# Mutating a minibinder against a PIN domain-containing protein

The target was a PIN domain-containing protein from Sphingobacteriaceae.

Target sequence: MVFKRLFADSDVLLDLLLNRDPFHFYSEILIMECFKNDIVLNTSALIIANIYYLLSRQIGAKASRKKIADLIKAVKILPLEGDIVDIALASDFPDFEDAMQFFIAERYHCDAIITRNIKDYKHSTIPVLTAEQFLRKL

Starting binder: NDYLDELAKLSPAELRKEIKIFKKLKSMLENSDPDDPERKQKKMDTLDAFIKDFIAKLKKKEAEAKAAAQ

A model of the two together, with the target as the first chain:
Amino acid sequence: MVFKRLFADSDVLLDLLLNRDPFHFYSEILIMECFKNDIVLNTSALIIANIYYLLSRQIGAKASRKKIADLIKAVKILPLEGDIVDIALASDFPDFEDAMQFFIAERYHCDAIITRNIKDYKHSTIPVLTAEQFLRKL
Amino acid sequence: NDYLDELAKLSPAELRKEIKIFKKLKSMLENSDPDDPERKQKKMDTLDAFIKDFIAKLKKKEAEAKAAAQ
């Protein structure tokens, strides 16, 4: 299987930004291997907003902005277009936000969604892998 | 128990990949210019512990496979 574009869910990115053992190691390796193999690692503007909210409560606004500024040097940010809301509402995904992430990933031709919570994406037509599962397939 | 359960299910070939992955990260961190040398060392120690654990798991699975073939 050839991977060219990945979509990283918030949990994978939070593992990195909050140094959550052991998962932050996999997030670090994921970023490194994507760069080395010319694989575009993407996330959504919606995820960035959610990450900032969660980070700012834990480490404050200044530190959170610094971490996000560093993150976006390595991770491309996909837009949240308004019609994604309509598409997600019409879908059979149980979680509305997860539906929005899936449809963003699909629109921008991501080959896989990378998340720790594979069950959240059971309705996905795109392969869903943990970071460690993806890395073992390289 | 999800991560540990998944780790317990890995084949010898998958464990070799896991070891290779973590050794790559270790090499990259060894060559980095640390802003915080104490934090870098703690990270290196943690990484070494995971590599050691993966190697132990691999040896156990290889021994089990050898015993089953006899």
């Amino acid at each position: 299987m050839v991977f060219k574009r990945l979509f990283a869910d918030s949990d994978v990115l939070l593992d990195l930004l909050l140094n959550r053992d052991p998962f932050h190691f996999y997030s670090e390796i994921l970023i490194m291997e994507c760069f080395k193999n010319d694989i575009v690692l993407n996330t959504s503007a919606l995820i960035i907003a959610n990450i900032y909210y969660l980070l700012s409560r834990q480490i404050g606004a200044k530190a959170s902005r610094k971490k996000i500024a560093d993150l976006i040097k390595a991770v491309k940010i996909l837009p949240l277009e308004g019609d994604i809301v309509d598409i997600a509402l019409a879908s059979d995904f149980p979680d509305f936000e997860d539906a929005m992430q899936f449809f963003i990933a699909e629109r921008y031709h991501c080959d896989a969604i990378i998340t720790r919570n594979i069950k959240d994406y059971k309705h996905s037509t795109i392969p869903v892998l943990t970071a460690e599962q993806f890395l073992r397939k390289l | 128990n999800d991560y540990l359960d998944e780790l317990a299910k890995l084949s010898p070939a998958e464990l070799r990949k896991e070891i290779k992955i973590f050794k790559k990260l270790k090499s990259m961190l060894e060559n980095s210019d640390p802003d915080d040398p104490e934090r870098k060392q703690k990270k290196m120690d943690t990484l070494d512990a995971f590599i050691k654990d993966f190697i132990a798991k691999l040896k156990k699975k290889e021994a089990e496979a050898k015993a089953a073939a006899q």

Nothing was measured in the laboratory; all structures and effects on binding were computed.

## 1. Leu7Glu

The starting binder served as the first reference. Its Leu7, in helix 1, had no lasting contact with the target. In the Leu7Glu mutant, the predicted hold on the target was weaker. Glu7 made no steady contact either, so the interface offered no explanation.

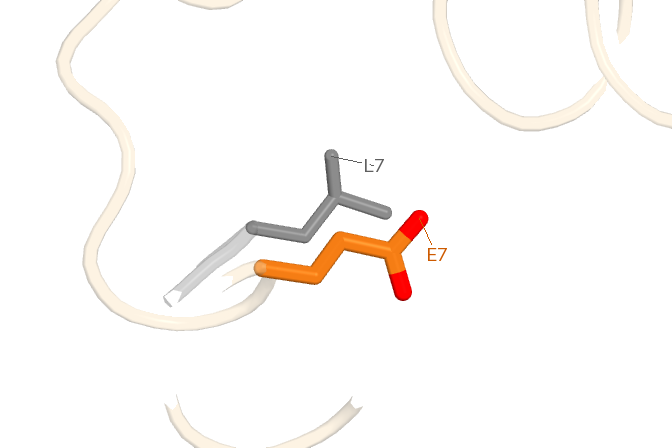
Leu7Glu, with the old side chain gray and the new one orange; target residues, blue in close-ups, are too distant to appear here. Throughout, dashed lines are the polar contacts of just the one model drawn; the discussion ignores those that don't recur across predictions.

## 2. Thr46Tyr

Thr46, in binder helix 3, rested against target Phe25. Thr46Tyr was predicted to weaken affinity greatly. The mutant could not be placed reliably on the target, perhaps because a bulky ring did not fit where the small threonine had sat.

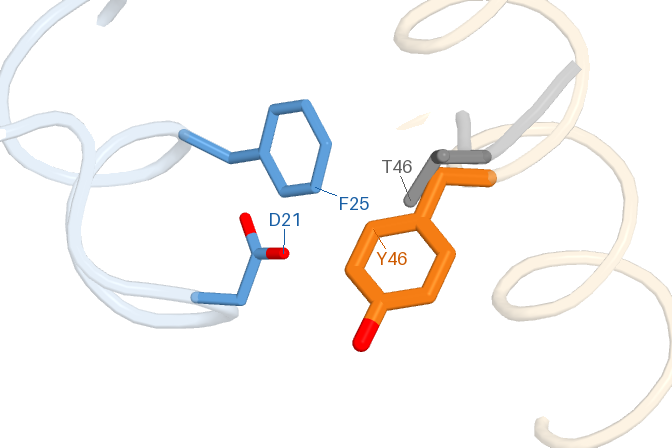
Thr46Tyr beside target Asp21 and Phe25.

## 3. Arg39Ser

Arg39, in binder helix 3, only grazed target Asn19. Changing it to serine loosened the modelled grip. Ser39 had no steady partner and the binder shifted, losing hydrogen bonds from its Tyr3 to target Tyr26 and from its Lys17 to the backbone of target Arg136. New contacts elsewhere apparently did not compensate.

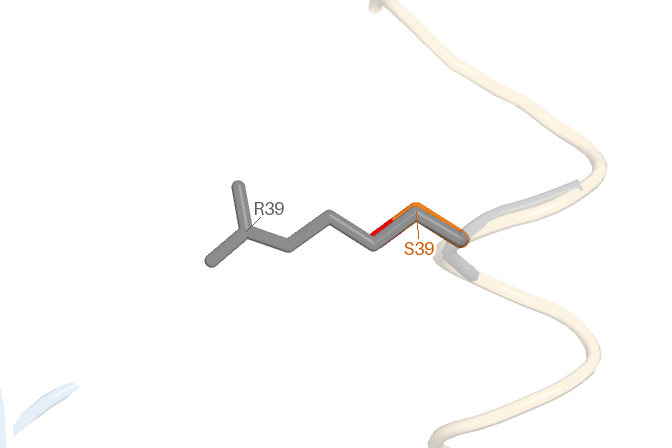
Arg39Ser, with the old binder superimposed on the new pose and no target residue near enough to draw.

## 4. Ile21Trp

Ile21, in binder helix 2, lay against target Ile29, Leu135 and Arg136. The computed effect of Ile21Trp on binding was unfavorable. Trp21 gave up Ile29 for packing and a hydrogen bond with target Tyr26. The binder moved, and its Lys17 and Glu18 lost their hydrogen bonds, suggesting that the large indole displaced useful neighbors.

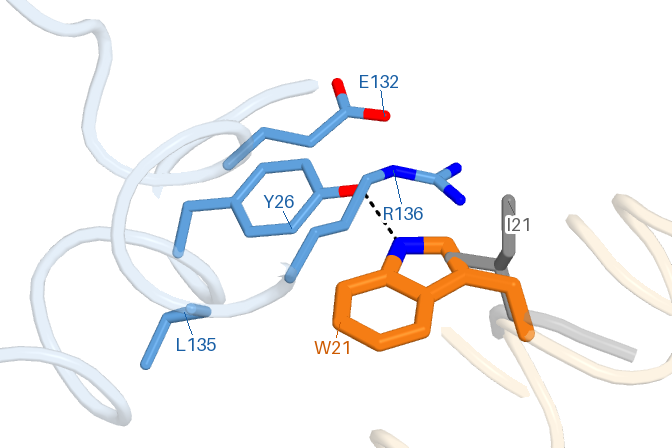
Ile21Trp with target Tyr26, Glu132, Leu135 and Arg136, the old binder superimposed on the new pose.

## 5. Glu18Asn

Glu18, in binder helix 2, packed against and hydrogen-bonded to target Tyr26, and formed a salt bridge with target Arg136. In the Glu18Asn mutant, the predicted hold was weaker. Asn18 hydrogen-bonded to target Tyr26 and Glu132, but a neutral amide could not keep the salt bridge. That loss probably mattered, even though binder Glu14 now paired with Arg136.

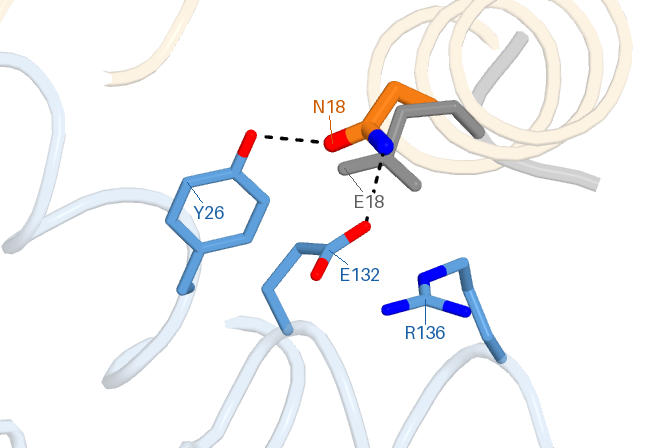
Glu18Asn among target Tyr26, Glu132 and Arg136.

## 6. Glu14Trp

Glu14, in binder helix 2, leaned on target Arg136. Glu14Trp sharply reduced the predicted affinity. No dependable bound arrangement emerged; a flexible acid may have suited the positively charged arginine better than a large, rigid ring.

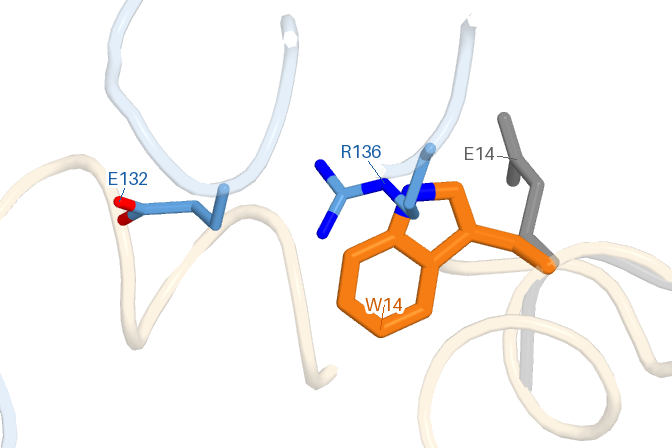
Glu14Trp overlaid on the reference pose, with target Glu132 and Arg136.

## 7. Leu10Asn

Leu10, in a binder loop, also touched target Arg136. When it became asparagine, the modelled grip loosened markedly. The mutant's position on the target was uncertain. Possibly the short, polar amide could not reproduce leucine's nonpolar packing.

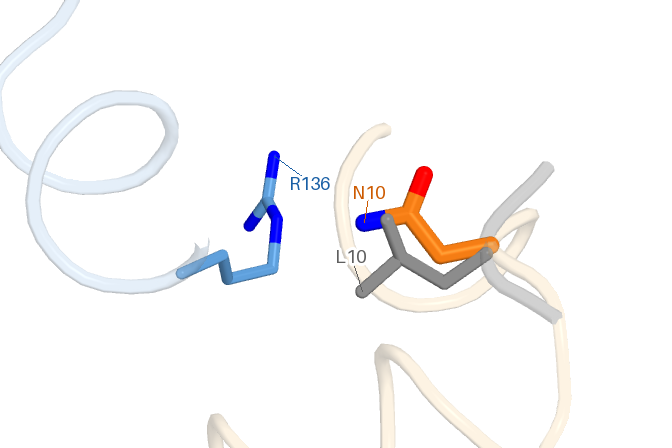
Leu10Asn overlaid on the reference pose, with target Arg136.

## 8. Lys43Tyr

Lys43, in binder helix 3, lay along target His24 and Phe25 and formed a salt bridge with target Glu28. The predicted effect of Lys43Tyr was strongly unfavorable. No trustworthy complex was obtained, and removal of the positive charge facing Glu28 was a plausible cause.

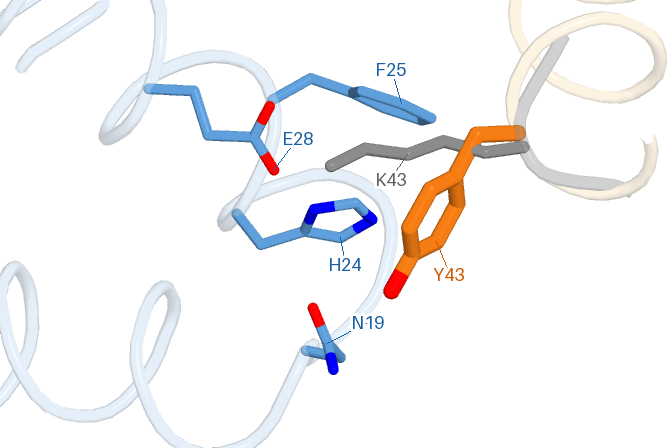
Lys43Tyr overlaid on the reference pose, with target Asn19, His24, Phe25 and Glu28.

## 9. Met28Tyr

Met28, in binder helix 2, contacted target Met32. In the Met28Tyr mutant, the predicted hold was stronger. Tyr28 kept that contact, reached target Ile29 and hydrogen-bonded to target Glu33. Binder Lys24 also gained packing against Glu33, and binder Leu25 against Met32. Tyrosine probably suited this site because its ring covered nonpolar surface while its hydroxyl met the adjacent carboxylate. This mutant replaced the starting binder as the reference.

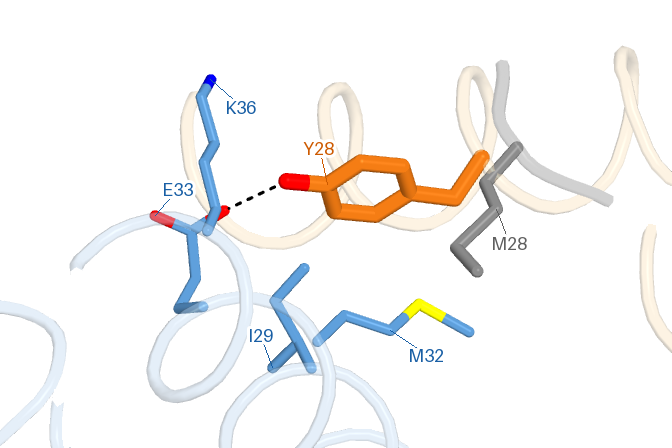
Met28Tyr with target Ile29, Met32, Glu33 and Lys36.

## 10. Glu18Asn with Tyr28 present

In the new reference, binder Glu18 still linked target Tyr26 and Arg136. Glu18Asn again weakened the computed affinity. Asn18 hydrogen-bonded to target Tyr26 and Glu132, but the salt bridge disappeared, as did the hydrogen bonds from binder Tyr3 and Lys17. The glutamate seemed to support a wider polar network.

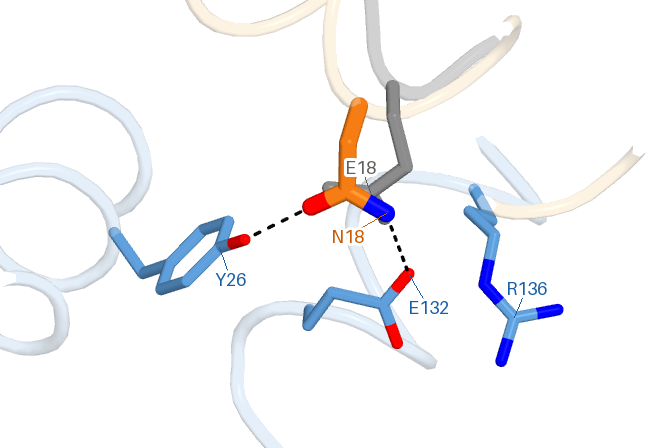
Glu18Asn beside target Tyr26, Glu132 and Arg136.

## 11. Phe54Met

Phe54, in binder helix 3, made only glancing contact with target Tyr26. Exchanging it for methionine loosened the predicted grip severely. Met54 had no stable target contact, and binder Glu14 came away from target Arg136. These small changes hardly explained so large an effect; the ring may have braced the binder's own fold.

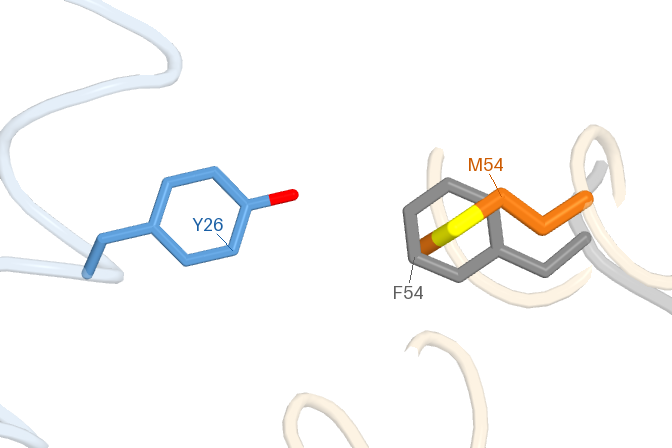
Phe54Met near target Tyr26.

## 12. Phe50Tyr

Phe50, in binder helix 3, sat against target Pro22 and Phe25. The computed effect of Phe50Tyr on binding was favorable. Tyr50 kept the same partners and gained no hydrogen bond to the target, so the contacts left the improvement unexplained. This mutant, carrying Tyr28 and Tyr50, became the reference.

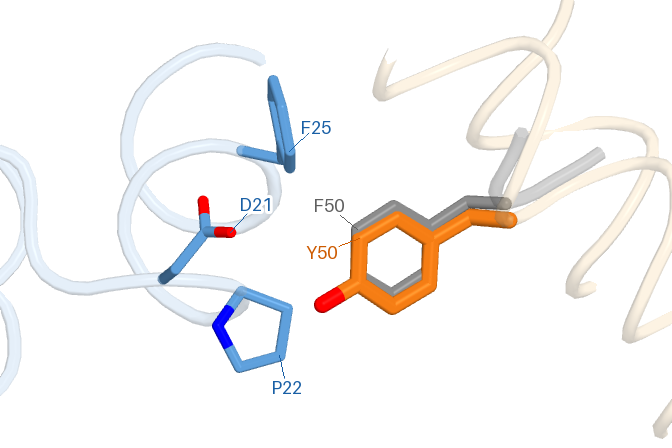
Phe50Tyr with target Asp21, Pro22 and Phe25.

## 13. Leu25His

Leu25, in binder helix 2, nestled among target Phe25, Ile29 and Met32. In the Leu25His mutant, the modelled hold was weaker. His25 hydrogen-bonded to target Glu28 and the backbone of Phe25, but lost Met32. The new bonds probably failed to repay the cost of burying a polar ring in a hydrophobic patch.

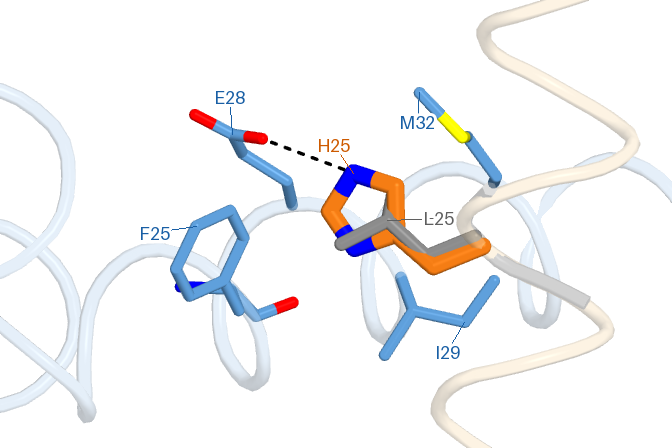
Leu25His with target Phe25, Glu28, Ile29 and Met32.

## 14. Glu18Asn with Tyr28 and Tyr50 present

Binder Glu18 had retained its hydrogen bond to target Tyr26 and its salt bridge to target Arg136. Here Glu18Asn was predicted to weaken affinity greatly. Asn18 kept only the bond to Tyr26. The absence of its earlier bond to target Glu132 may have deepened the penalty for losing the charge.

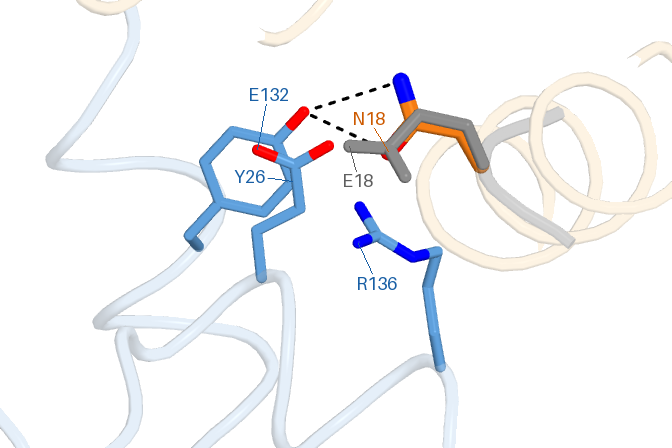
Glu18Asn shown with target Tyr26, Glu132 and Arg136.

## 15. Glu18Trp

The same binder glutamate, partner to target Tyr26 and Arg136, was changed to tryptophan. The expected grip thereby became much looser. No convincing docked structure resulted. Like asparagine, tryptophan lacked the negative charge, and its bulk may have added crowding.

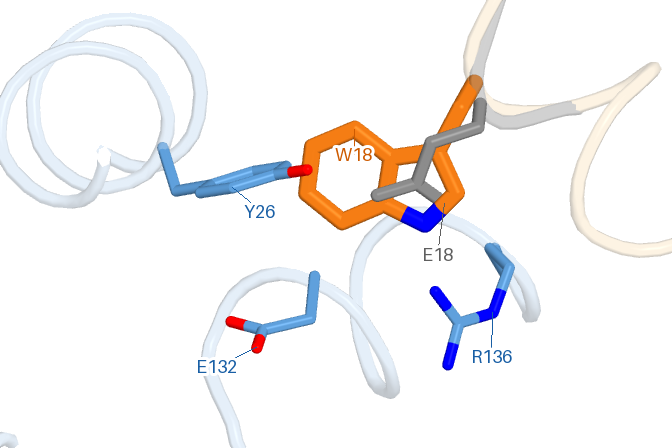
Glu18Trp overlaid on the reference pose, with target Tyr26, Glu132 and Arg136.

## 16. Leu10Phe

Leu10, in the binder loop, still rested on target Arg136. The predicted effect of Leu10Phe was highly unfavorable. Phe10 touched target Glu132 as well as Arg136, and binder Glu14 gained a salt bridge to that arginine. However, binder Lys17 lost its hydrogen bond to the target backbone, and binder Glu18 pressed against Glu132. Repulsion between these acids may have outweighed the gains.

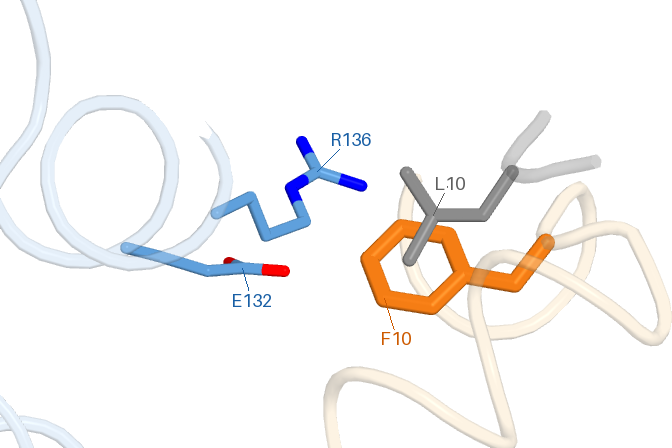
Leu10Phe with target Glu132 and Arg136.

## 17. Phe22Ile

Phe22, in binder helix 2, spanned target Phe25 and Tyr26. In the Phe22Ile mutant, the predicted hold was far weaker. Ile22 reached only Tyr26, and binder Glu14 lost contact with target Arg136. The shorter, branched side chain apparently could not replace a flat ring against this aromatic pair.

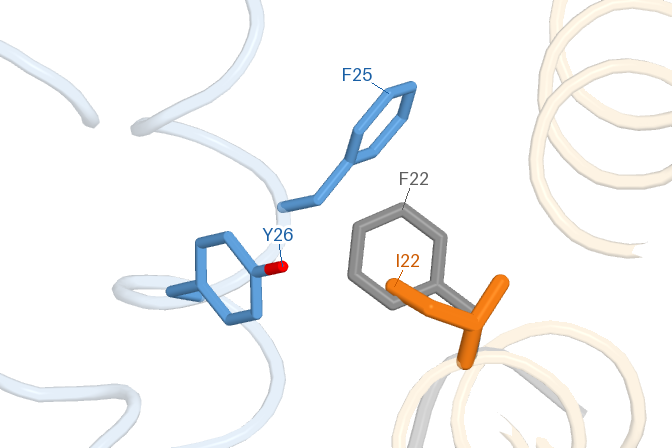
Phe22Ile with target Phe25 and Tyr26.

## The final design and what the target favored

The best design carried only Met28Tyr and Phe50Tyr. It was predicted to bind far better than the starting binder, and its interface was modelled with confidence.

Final binder: NDYLDELAKLSPAELRKEIKIFKKLKSYLENSDPDDPERKQKKMDTLDAYIKDFIAKLKKKEAEAKAAAQ

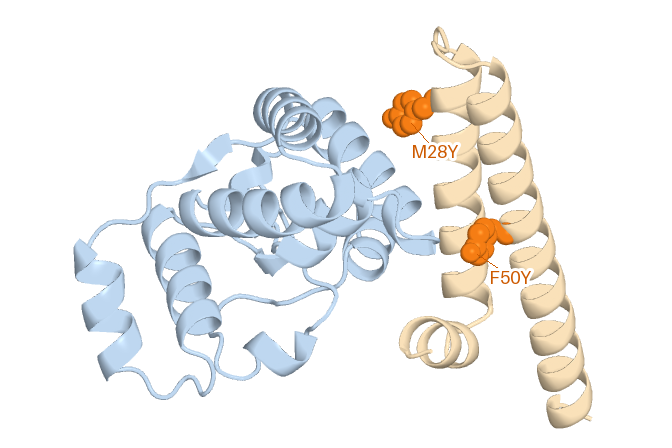
The final complex, with the target pale blue, the binder pale orange and the side chains from Met28Tyr and Phe50Tyr as orange spheres.

The predictions favored nonpolar packing over target Pro22, Phe25, Tyr26, Ile29 and Met32. The binder supplied it through aliphatic Ile21 and Leu25, aromatic Phe22, compact Thr46, and tyrosines at 28 and 50, the former also bonding to target Glu33. Around this patch they favored complementary charges: binder Glu18 and Glu14 toward target Arg136, and binder Lys43 toward target Glu28. Binder Tyr3, Lys17, Lys24 and Leu47 also made contacts but were never varied.

The predictions argued against extra bulk at binder positions 10, 14, 21 and 46, polar replacements for Leu10 or Leu25, and loss of charge at 18 or 43. They also favored retaining binder Leu7, Arg39 and Phe54, although these had little or no contact with the target.